# Recognition of Excinuclease ABC Subunit C by a Minibinder

Target sequence: MYFVYVLQSQKDGIIHIGSTGNVEKRLLAHNAGKVSYTKHKKPWQLIYREEVRDKHRAFSLERFYKTPQGQSILKKKIESKSQA

Starting binder sequence: SEGEEEEDETLKLILWYLILVVAEKAGVDEESVEKAEKILDEAEAAGKSAKEAMRKMKKENPEFFRLMMREYREMERN

Predicted complex (target, then binder):
């Protein structure tokens, strides 16, 4: 089981889209400053996640969400879902 | 040609998304999904275009391809 997730920087509100097999572990890594491209914008808040069957499909969906078409769809998904 | 490469890359990502959407439909078998994914993987590895991948998908599994194109039209309408 894999996930596509969206983090929002509590520092400036910018979002980060990623994929992982373990969302909780990945969020801790971002907030510990262990990820070079996100460390300067910590702390991060998880605002969305979506289950995907495997790593390859999660990576493909992550890439799609980074396109203009995908961002429009992702925004609607975030607005319609509560985060746990 | 930078614009053409970006449009081709975007179309490949749209095709990936459409495969995932169709995969969630009732009555769609996993083998058809995996075949479509393999066609895109092979196209990416060989440097072939999204349109070349689409032609191969249409030839090899026209029913699955028709489902993908139906979802593409729905995506563009919304």
């Amino acid at each position: 089981m894999y996930f596509v997730y969206v983090l929002q920087s509590q520092k400036d509100g910018i979002i980060h889209i990623g994929s992982t097999g373990n969302v909780e572990k990945r969020l801790l890594a971002h907030n510990a400053g262990k990820v070079s491209y996100t460390k300067h914008k910590k702390p991060w808040q998880l605002i969305y996640r979506e289950e995907v069957r495997d790593k390859h499909r999660a990576f493909s969906l992550e890439r799609f969400y980074k396109t203009p078409q995908g961002q429009s769809i992702l925004k609607k998904k975030i607005e319609s879902k509560s985060q746990a | 040609s930078e614009g053409e490469e970006e449009e081709d890359e975007t179309l490949k990502l749209i095709l990936w998304y459409l495969i995932l959407v169709v995969a969630e439909k009732a009555g769609v078998d996993e083998e058809s999904v995996e075949k479509a994914e393999k066609i895109l993987d092979e196209a990416e590895a060989a440097g072939k275009s999204a349109k070349e991948a689409m032609r191969k998908m249409k030839k090899e599994n026209p029913e699955f391809f028709r489902l993908m194109m139906r979802e593409y039209r729905e995506m563009e309408r919304n």

The target is excinuclease ABC subunit C from Candidatus Giovannonibacteria, or possibly one domain of it, and the binder is a helical protein of 78 residues. Every structure and binding outcome here comes from prediction, not measurement.

The largely helical site offers a nonpolar patch (Leu61, Phe64, Ile73) and positive charges (Arg53, Arg57, Arg63). The starting binder covers the patch with Leu13, Ile14, Tyr17 and Leu20 from helix 1 and Met75 from helix 4, while its Glu9, Glu30 and Glu37 pair with the arginines. Its Trp16 lies against target His56 and Ser60.

Each design is made from, and compared with, the best so far, called the reference.

## L13V

Predicted binding strength for the L13V variant is about level with the reference, which stays unchanged. Like leucine, the smaller valine meets target Arg63, Phe64 and Thr67. Binder Trp16 and Leu20 lose touch with target Ser60 and Leu61, respectively, at no evident net cost.

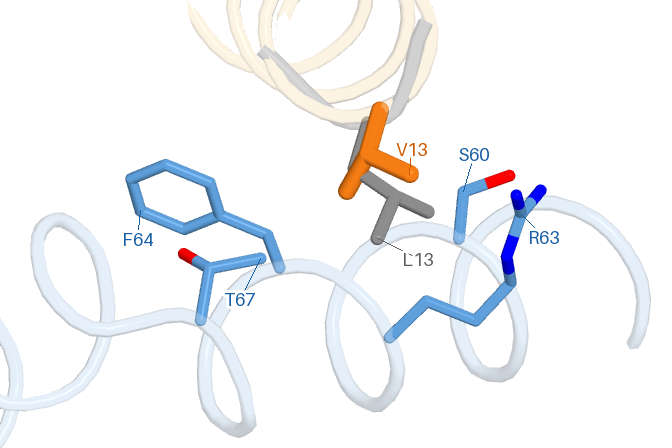
L13V, with the old side chain in gray, the new in orange, and target Ser60, Arg63, Phe64 and Thr67 in blue. Only one of the repeated predictions is pictured each time, with dashes for its possible hydrogen bonds; the discussion ignores those that don't recur across predictions.

## Y17R+E24M+V33F

Y17R+E24M+V33F is predicted to reduce affinity sharply, and no reliable bound arrangement emerges. Binder Glu24 and Val33 only graze the target in the reference, whereas Tyr17 covers the nonpolar patch. Placing a charge there is a plausible cause, though the three effects cannot be separated.

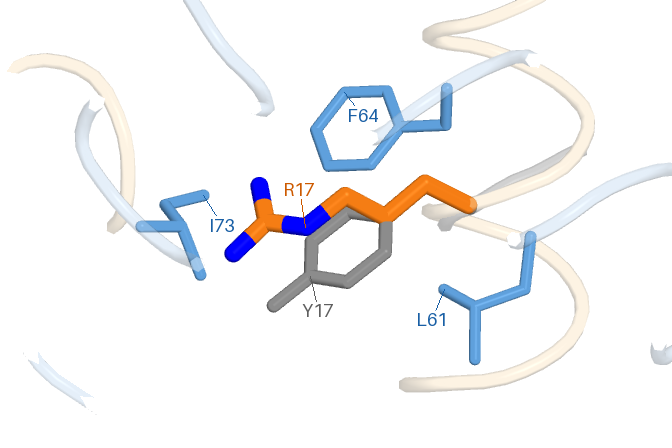
Y17R laid onto the reference pose, with target Leu61, Phe64 and Ile73.

## L13I

The L13I form of the binder is modelled to grip the target more tightly and becomes the reference. Its target partners remain Arg63, Phe64 and Thr67, so the contacts alone do not explain the gain. Isoleucine combines leucine's bulk with valine's branching near the backbone, and may fit this surface better than either.

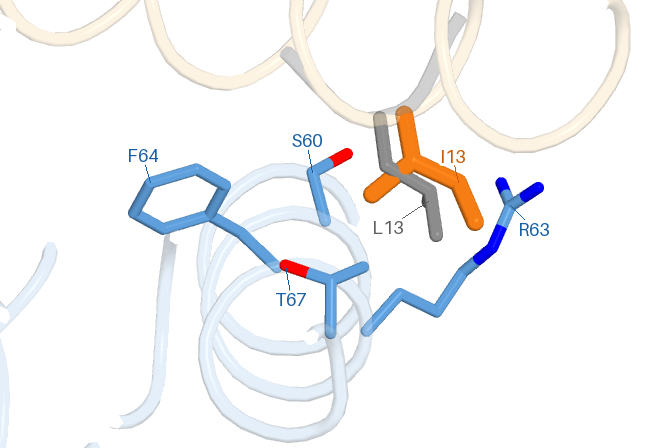
L13I beside target Ser60, Arg63, Phe64 and Thr67.

## W16F+L20T+E30L

The computed effect of W16F+L20T+E30L on binding is strongly unfavorable, leaving the binder's placement uncertain. Leucine cannot replace the salt bridges from binder Glu30 to target Arg53 and Arg57. The other mutations shrink the ring facing target His56 and Ser60 and bring a hydroxyl toward target Leu61. Each could contribute.

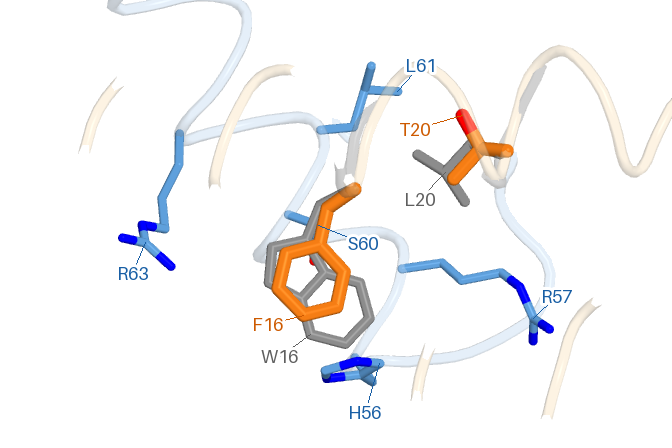
W16F and L20T with target His56, Arg57, Ser60, Leu61 and Arg63.

## Y17S+L20I+M75Q

Y17S+L20I+M75Q produces much looser predicted binding, without a dependable model of the complex. In the reference, binder Tyr17 and Met75 both cover target Phe64 and Ile73. Small serine and polar glutamine probably cover them poorly, while isoleucine changes the shape presented to target Arg57 and Leu61.

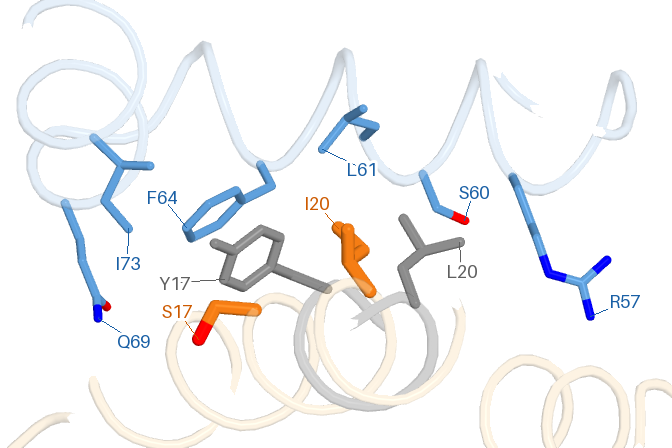
Y17S and L20I with target Arg57, Ser60, Leu61, Phe64, Gln69 and Ile73.

## D8S+L20V+S49T

Predicted binding strength for D8S+L20V+S49T is higher than for the reference, and all three mutations carry forward. Binder positions 8 and 49 make no lasting target contact. Val20 keeps leucine's contacts with target Arg57 and Leu61, and binder Glu24 now touches target Val52 and pairs with Arg57. The shorter side chain may let the helix settle differently, although binder Trp16 loses target Ser60 and Tyr17 loses target Ile73.

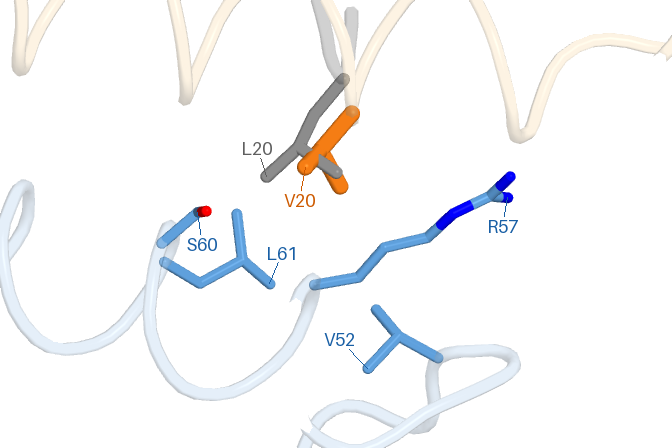
L20V among target Val52, Arg57, Ser60 and Leu61.

## K12M+W16P+M75L

K12M+W16P+M75L is predicted to enhance affinity and becomes the reference. Binder Leu75 keeps methionine's target partners, Phe64 and Ile73, and adds Gln69. Met12 just reaches target Arg63, while Pro16 gives up tryptophan's contact with target His56 and only brushes Ser60.

Binder helix 2 engages more fully: Glu37 rests against target His56, Asp41 hydrogen-bonds to it, and Glu44 pairs with target Arg63. Binder Glu24 loses its recent contacts. Proline usually strains a helix, but removing the bulky tryptophan may let helix 2 approach. No single mutation can be credited.

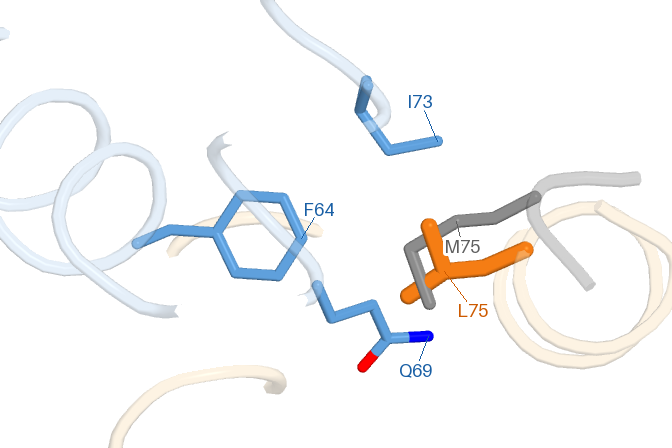
M75L against target Phe64, Gln69 and Ile73.

## I14R+E44D+L75P

The I14R+E44D+L75P form is expected to grip far less tightly, and cannot be placed with confidence. Binder Ile14 and Leu75 both touch target Phe64 in the reference. Arginine brings charge to that ring, proline may distort helix 4, and the shorter aspartate may fail to reach target Arg63.

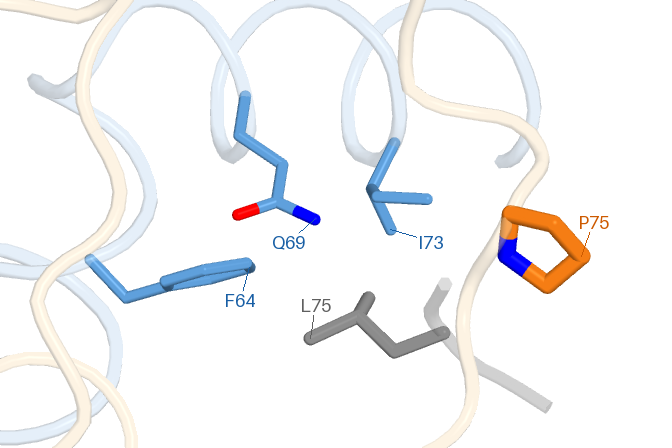
L75P laid onto the reference pose, with target Phe64, Gln69 and Ile73.

## E30D+L75V+N78I

The modelled effect of E30D+L75V+N78I on binding is strongly unfavorable. Binder Asp30 pairs with target Arg53 but no longer Arg57, and Val75 loses target Gln69. The polar links from binder Glu37, Asp41 and Glu44 also disappear. Ile78 makes fuller contact than asparagine, against target Ser72 and Ile73, but this apparently cannot offset the losses.

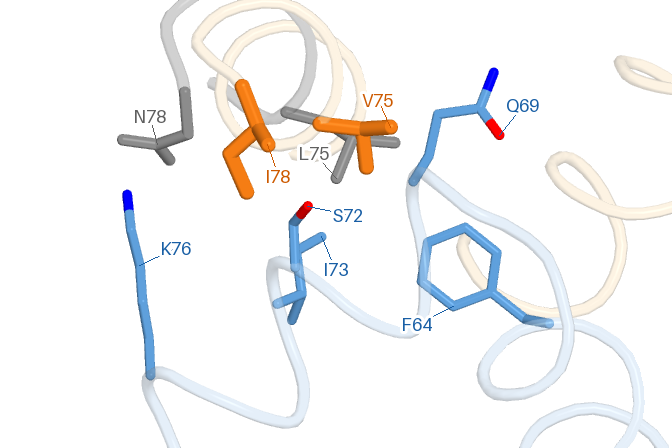
L75V and N78I with target Phe64, Gln69, Ser72, Ile73 and Lys76.

## V20L

V20L produces looser predicted binding. The restored leucine touches target Arg57 but not Leu61, and binder Ile13 loses target Thr67, although Glu37 gains packing against target Arg57. This reversal isolates position 20 and suggests that, in the present background, the smaller valine seats helix 1 better.

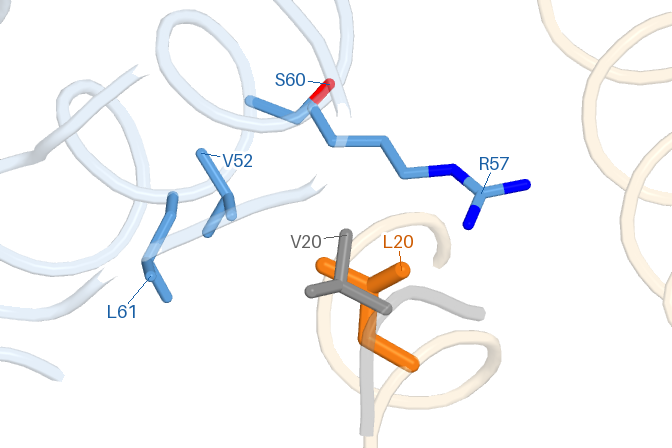
V20L among target Val52, Arg57, Ser60 and Leu61.

## E30A

Computed binding strength for E30A is far lower than for the reference, with no trustworthy bound geometry. Alanine removes the carboxylate that bridges target Arg53 and Arg57, along with most of the chain that lies against Arg53. This lone mutation points to binder Glu30 as an anchor.

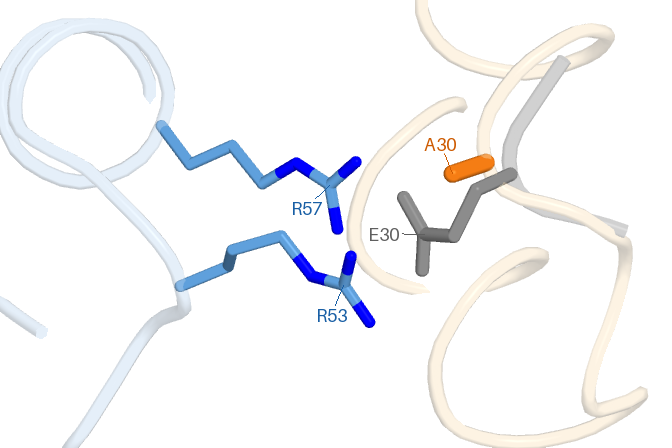
E30A laid onto the reference pose, with target Arg53 and Arg57.

## M12D+Y17L+E30Q

M12D+Y17L+E30Q is predicted to reduce affinity greatly, and the complex is poorly defined. Glutamine keeps the length of binder Glu30 without its charge, and leucine removes the aromatic ring facing target Leu61 and Phe64. Either seems a likelier cause than replacing Met12, which only skims target Arg63.

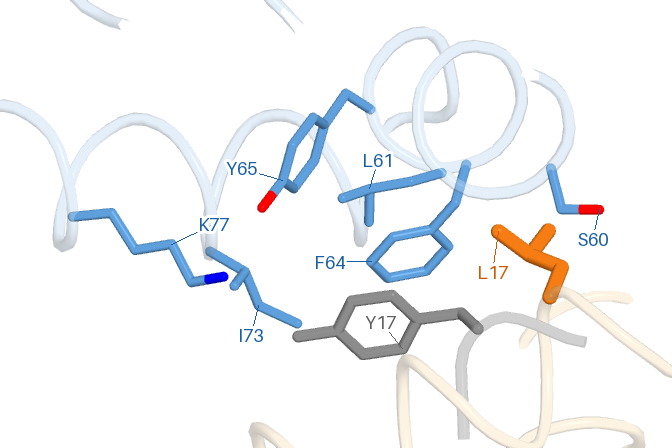
Y17L with target Ser60, Leu61, Phe64, Tyr65, Ile73 and Lys77.

## E7R

The E7R form is modelled to grip about as tightly as the reference and is not retained. Neither side chain at this helix 1 position steadily touches the target, which probably explains why the charge reversal is tolerated.

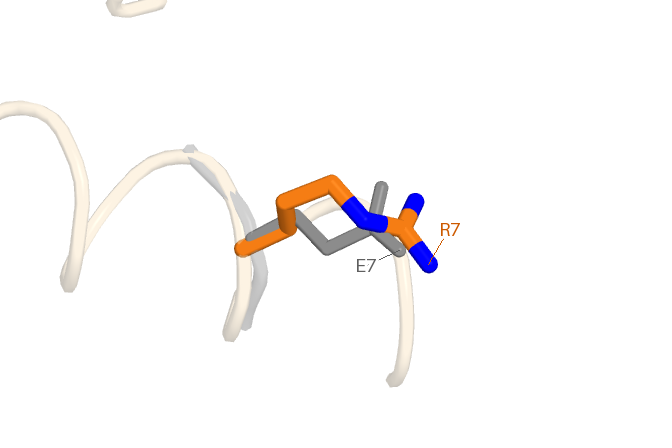
E7R, with no target residue near enough to draw.

## I13L+A23Q+E24A

The predicted effect of I13L+A23Q+E24A on binding is strongly unfavorable, and the binder finds no convincing position. I13L undoes an earlier gain beside target Phe64. Glutamine may crowd target Arg57, which binder Ala23 just touches. Binder Glu24 has no stable contact in the reference, but its charge could still help near the target's arginines.

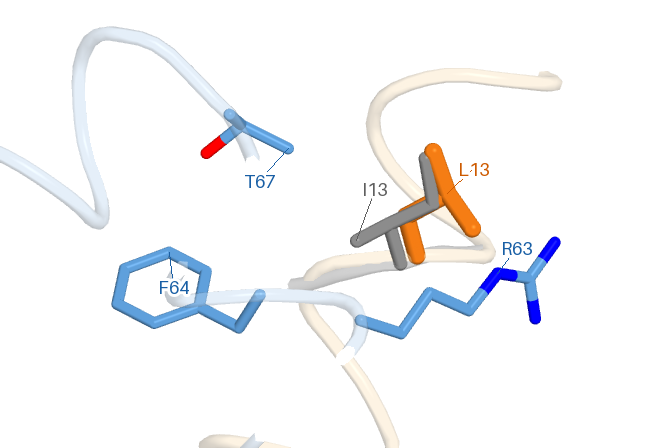
I13L laid onto the reference pose, with target Arg63, Phe64 and Thr67.

## I14T+A46G+N78Q

I14T+A46G+N78Q produces tighter predicted binding and becomes the reference. Binder Thr14 keeps isoleucine's branched shape and its contact with target Phe64, while position 46 stays off the interface. Where Asn78 only grazes target Ile73 and Lys76, the longer Gln78 lies against Ile73. That reach may help, but its contribution is not isolated.

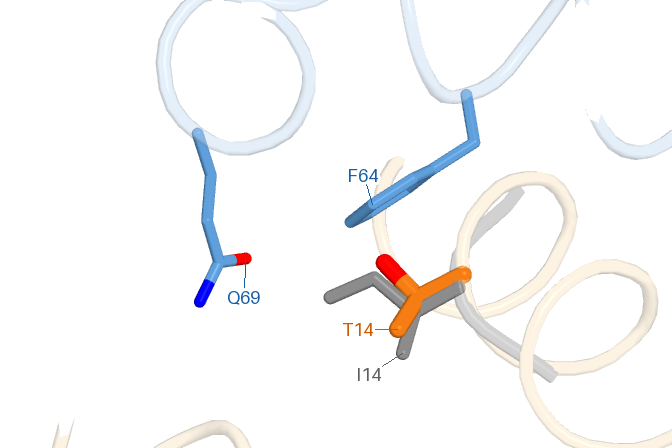
I14T beside target Phe64 and Gln69.

## E34R

Expected binding strength for E34R is roughly level with the reference, which stands. Binder Glu34 has no steady target partner, whereas arginine forms a salt bridge with target Asp54. The cost of shedding water, or of adding positive charge near the target's arginines, may cancel the benefit.

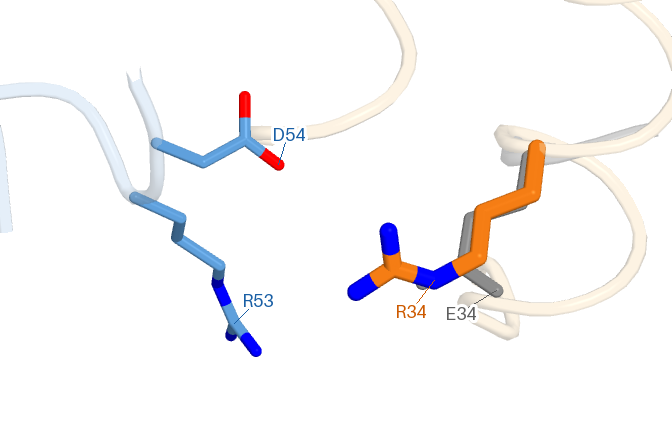
E34R with target Arg53 and Asp54.

## T10R+L67A+M68V

T10R+L67A+M68V is predicted to reduce affinity severely. None of the original residues steadily contacts the target. Binder Arg10 now brushes target Gln69 and Glu24 regains its bridge to target Arg57, neither of which explains the loss. Shrinking two nonpolar side chains in helix 4 may weaken the binder's own packing.

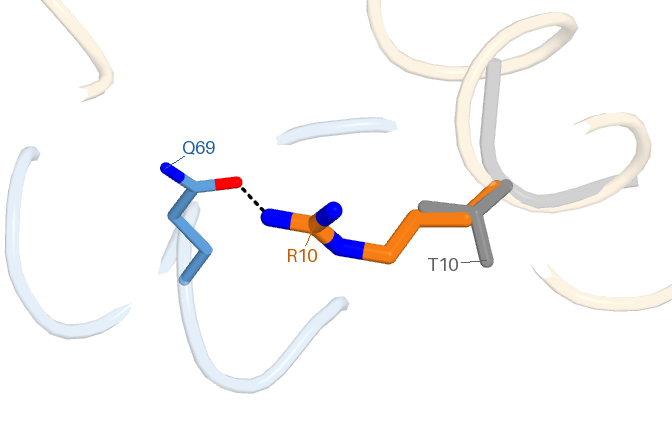
T10R near target Gln69.

## G3E+I19V+N61L

The G3E+I19V+N61L form is computed to hold the target about as tightly as the reference and is not carried forward. These binder positions, two in helix 1 and one in a loop, lack lasting target contacts before and after, consistent with the neutral result.

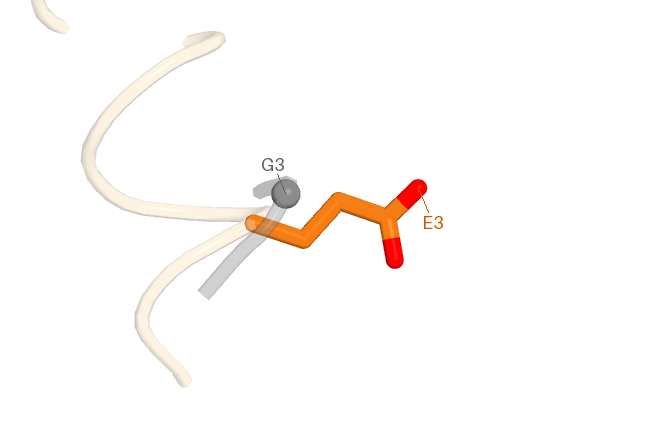
G3E, with no target residue near enough to draw.

## The resulting binder

The best design combines L13I, D8S+L20V+S49T, K12M+W16P+M75L and I14T+A46G+N78Q. Its predicted binding is far better than that of the starting binder, and its interface is modelled with confidence.

Final sequence: SEGEEEESETLMITLPYLIVVVAEKAGVDEESVEKAEKILDEAEAGGKTAKEAMRKMKKENPEFFRLMMREYRELERQ

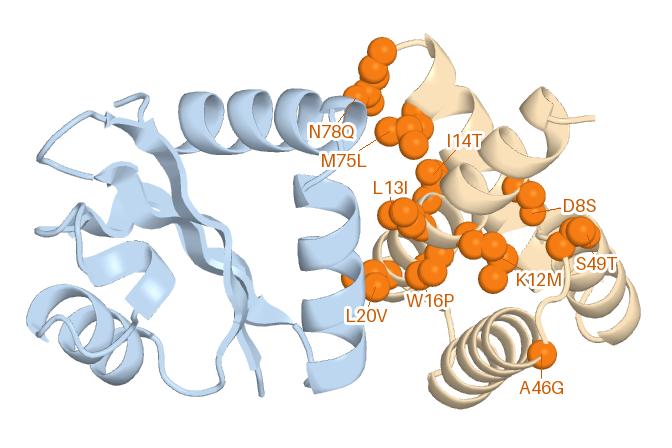
The final complex, with the target in pale blue, the binder in pale orange, and side chains that differ from the start as orange spheres.

## What this target wants from a binder

The predictions favor closely fitted, mostly nonpolar cover around target Phe64. Binder Ile13 and Leu75 pack against that ring, as does the aromatic Tyr17, which also meets target Leu61 and Tyr65. Shape matters: isoleucine is preferred to leucine or valine at binder position 13, and valine to leucine at 20. Binder Thr14 and Gln78 complete the cover, though they, like Pro16, are supported only as parts of combined changes.

The predictions also favor an acidic face on binder helix 2. Glu30, bridging target Arg53 and Arg57, has the clearest support. Binder Glu37, Asp41 and Glu44 extend that face to target Arg57, His56 and Arg63, respectively.

The clearest thing to avoid is removing the Glu30 side chain. Combined mutations also caution against shortening or neutralizing it, replacing binder Tyr17, putting arginine at 14, putting glutamine, proline or valine at 75, and trimming binder Leu67 and Met68. An added salt bridge, as at binder position 34, need not improve predicted binding.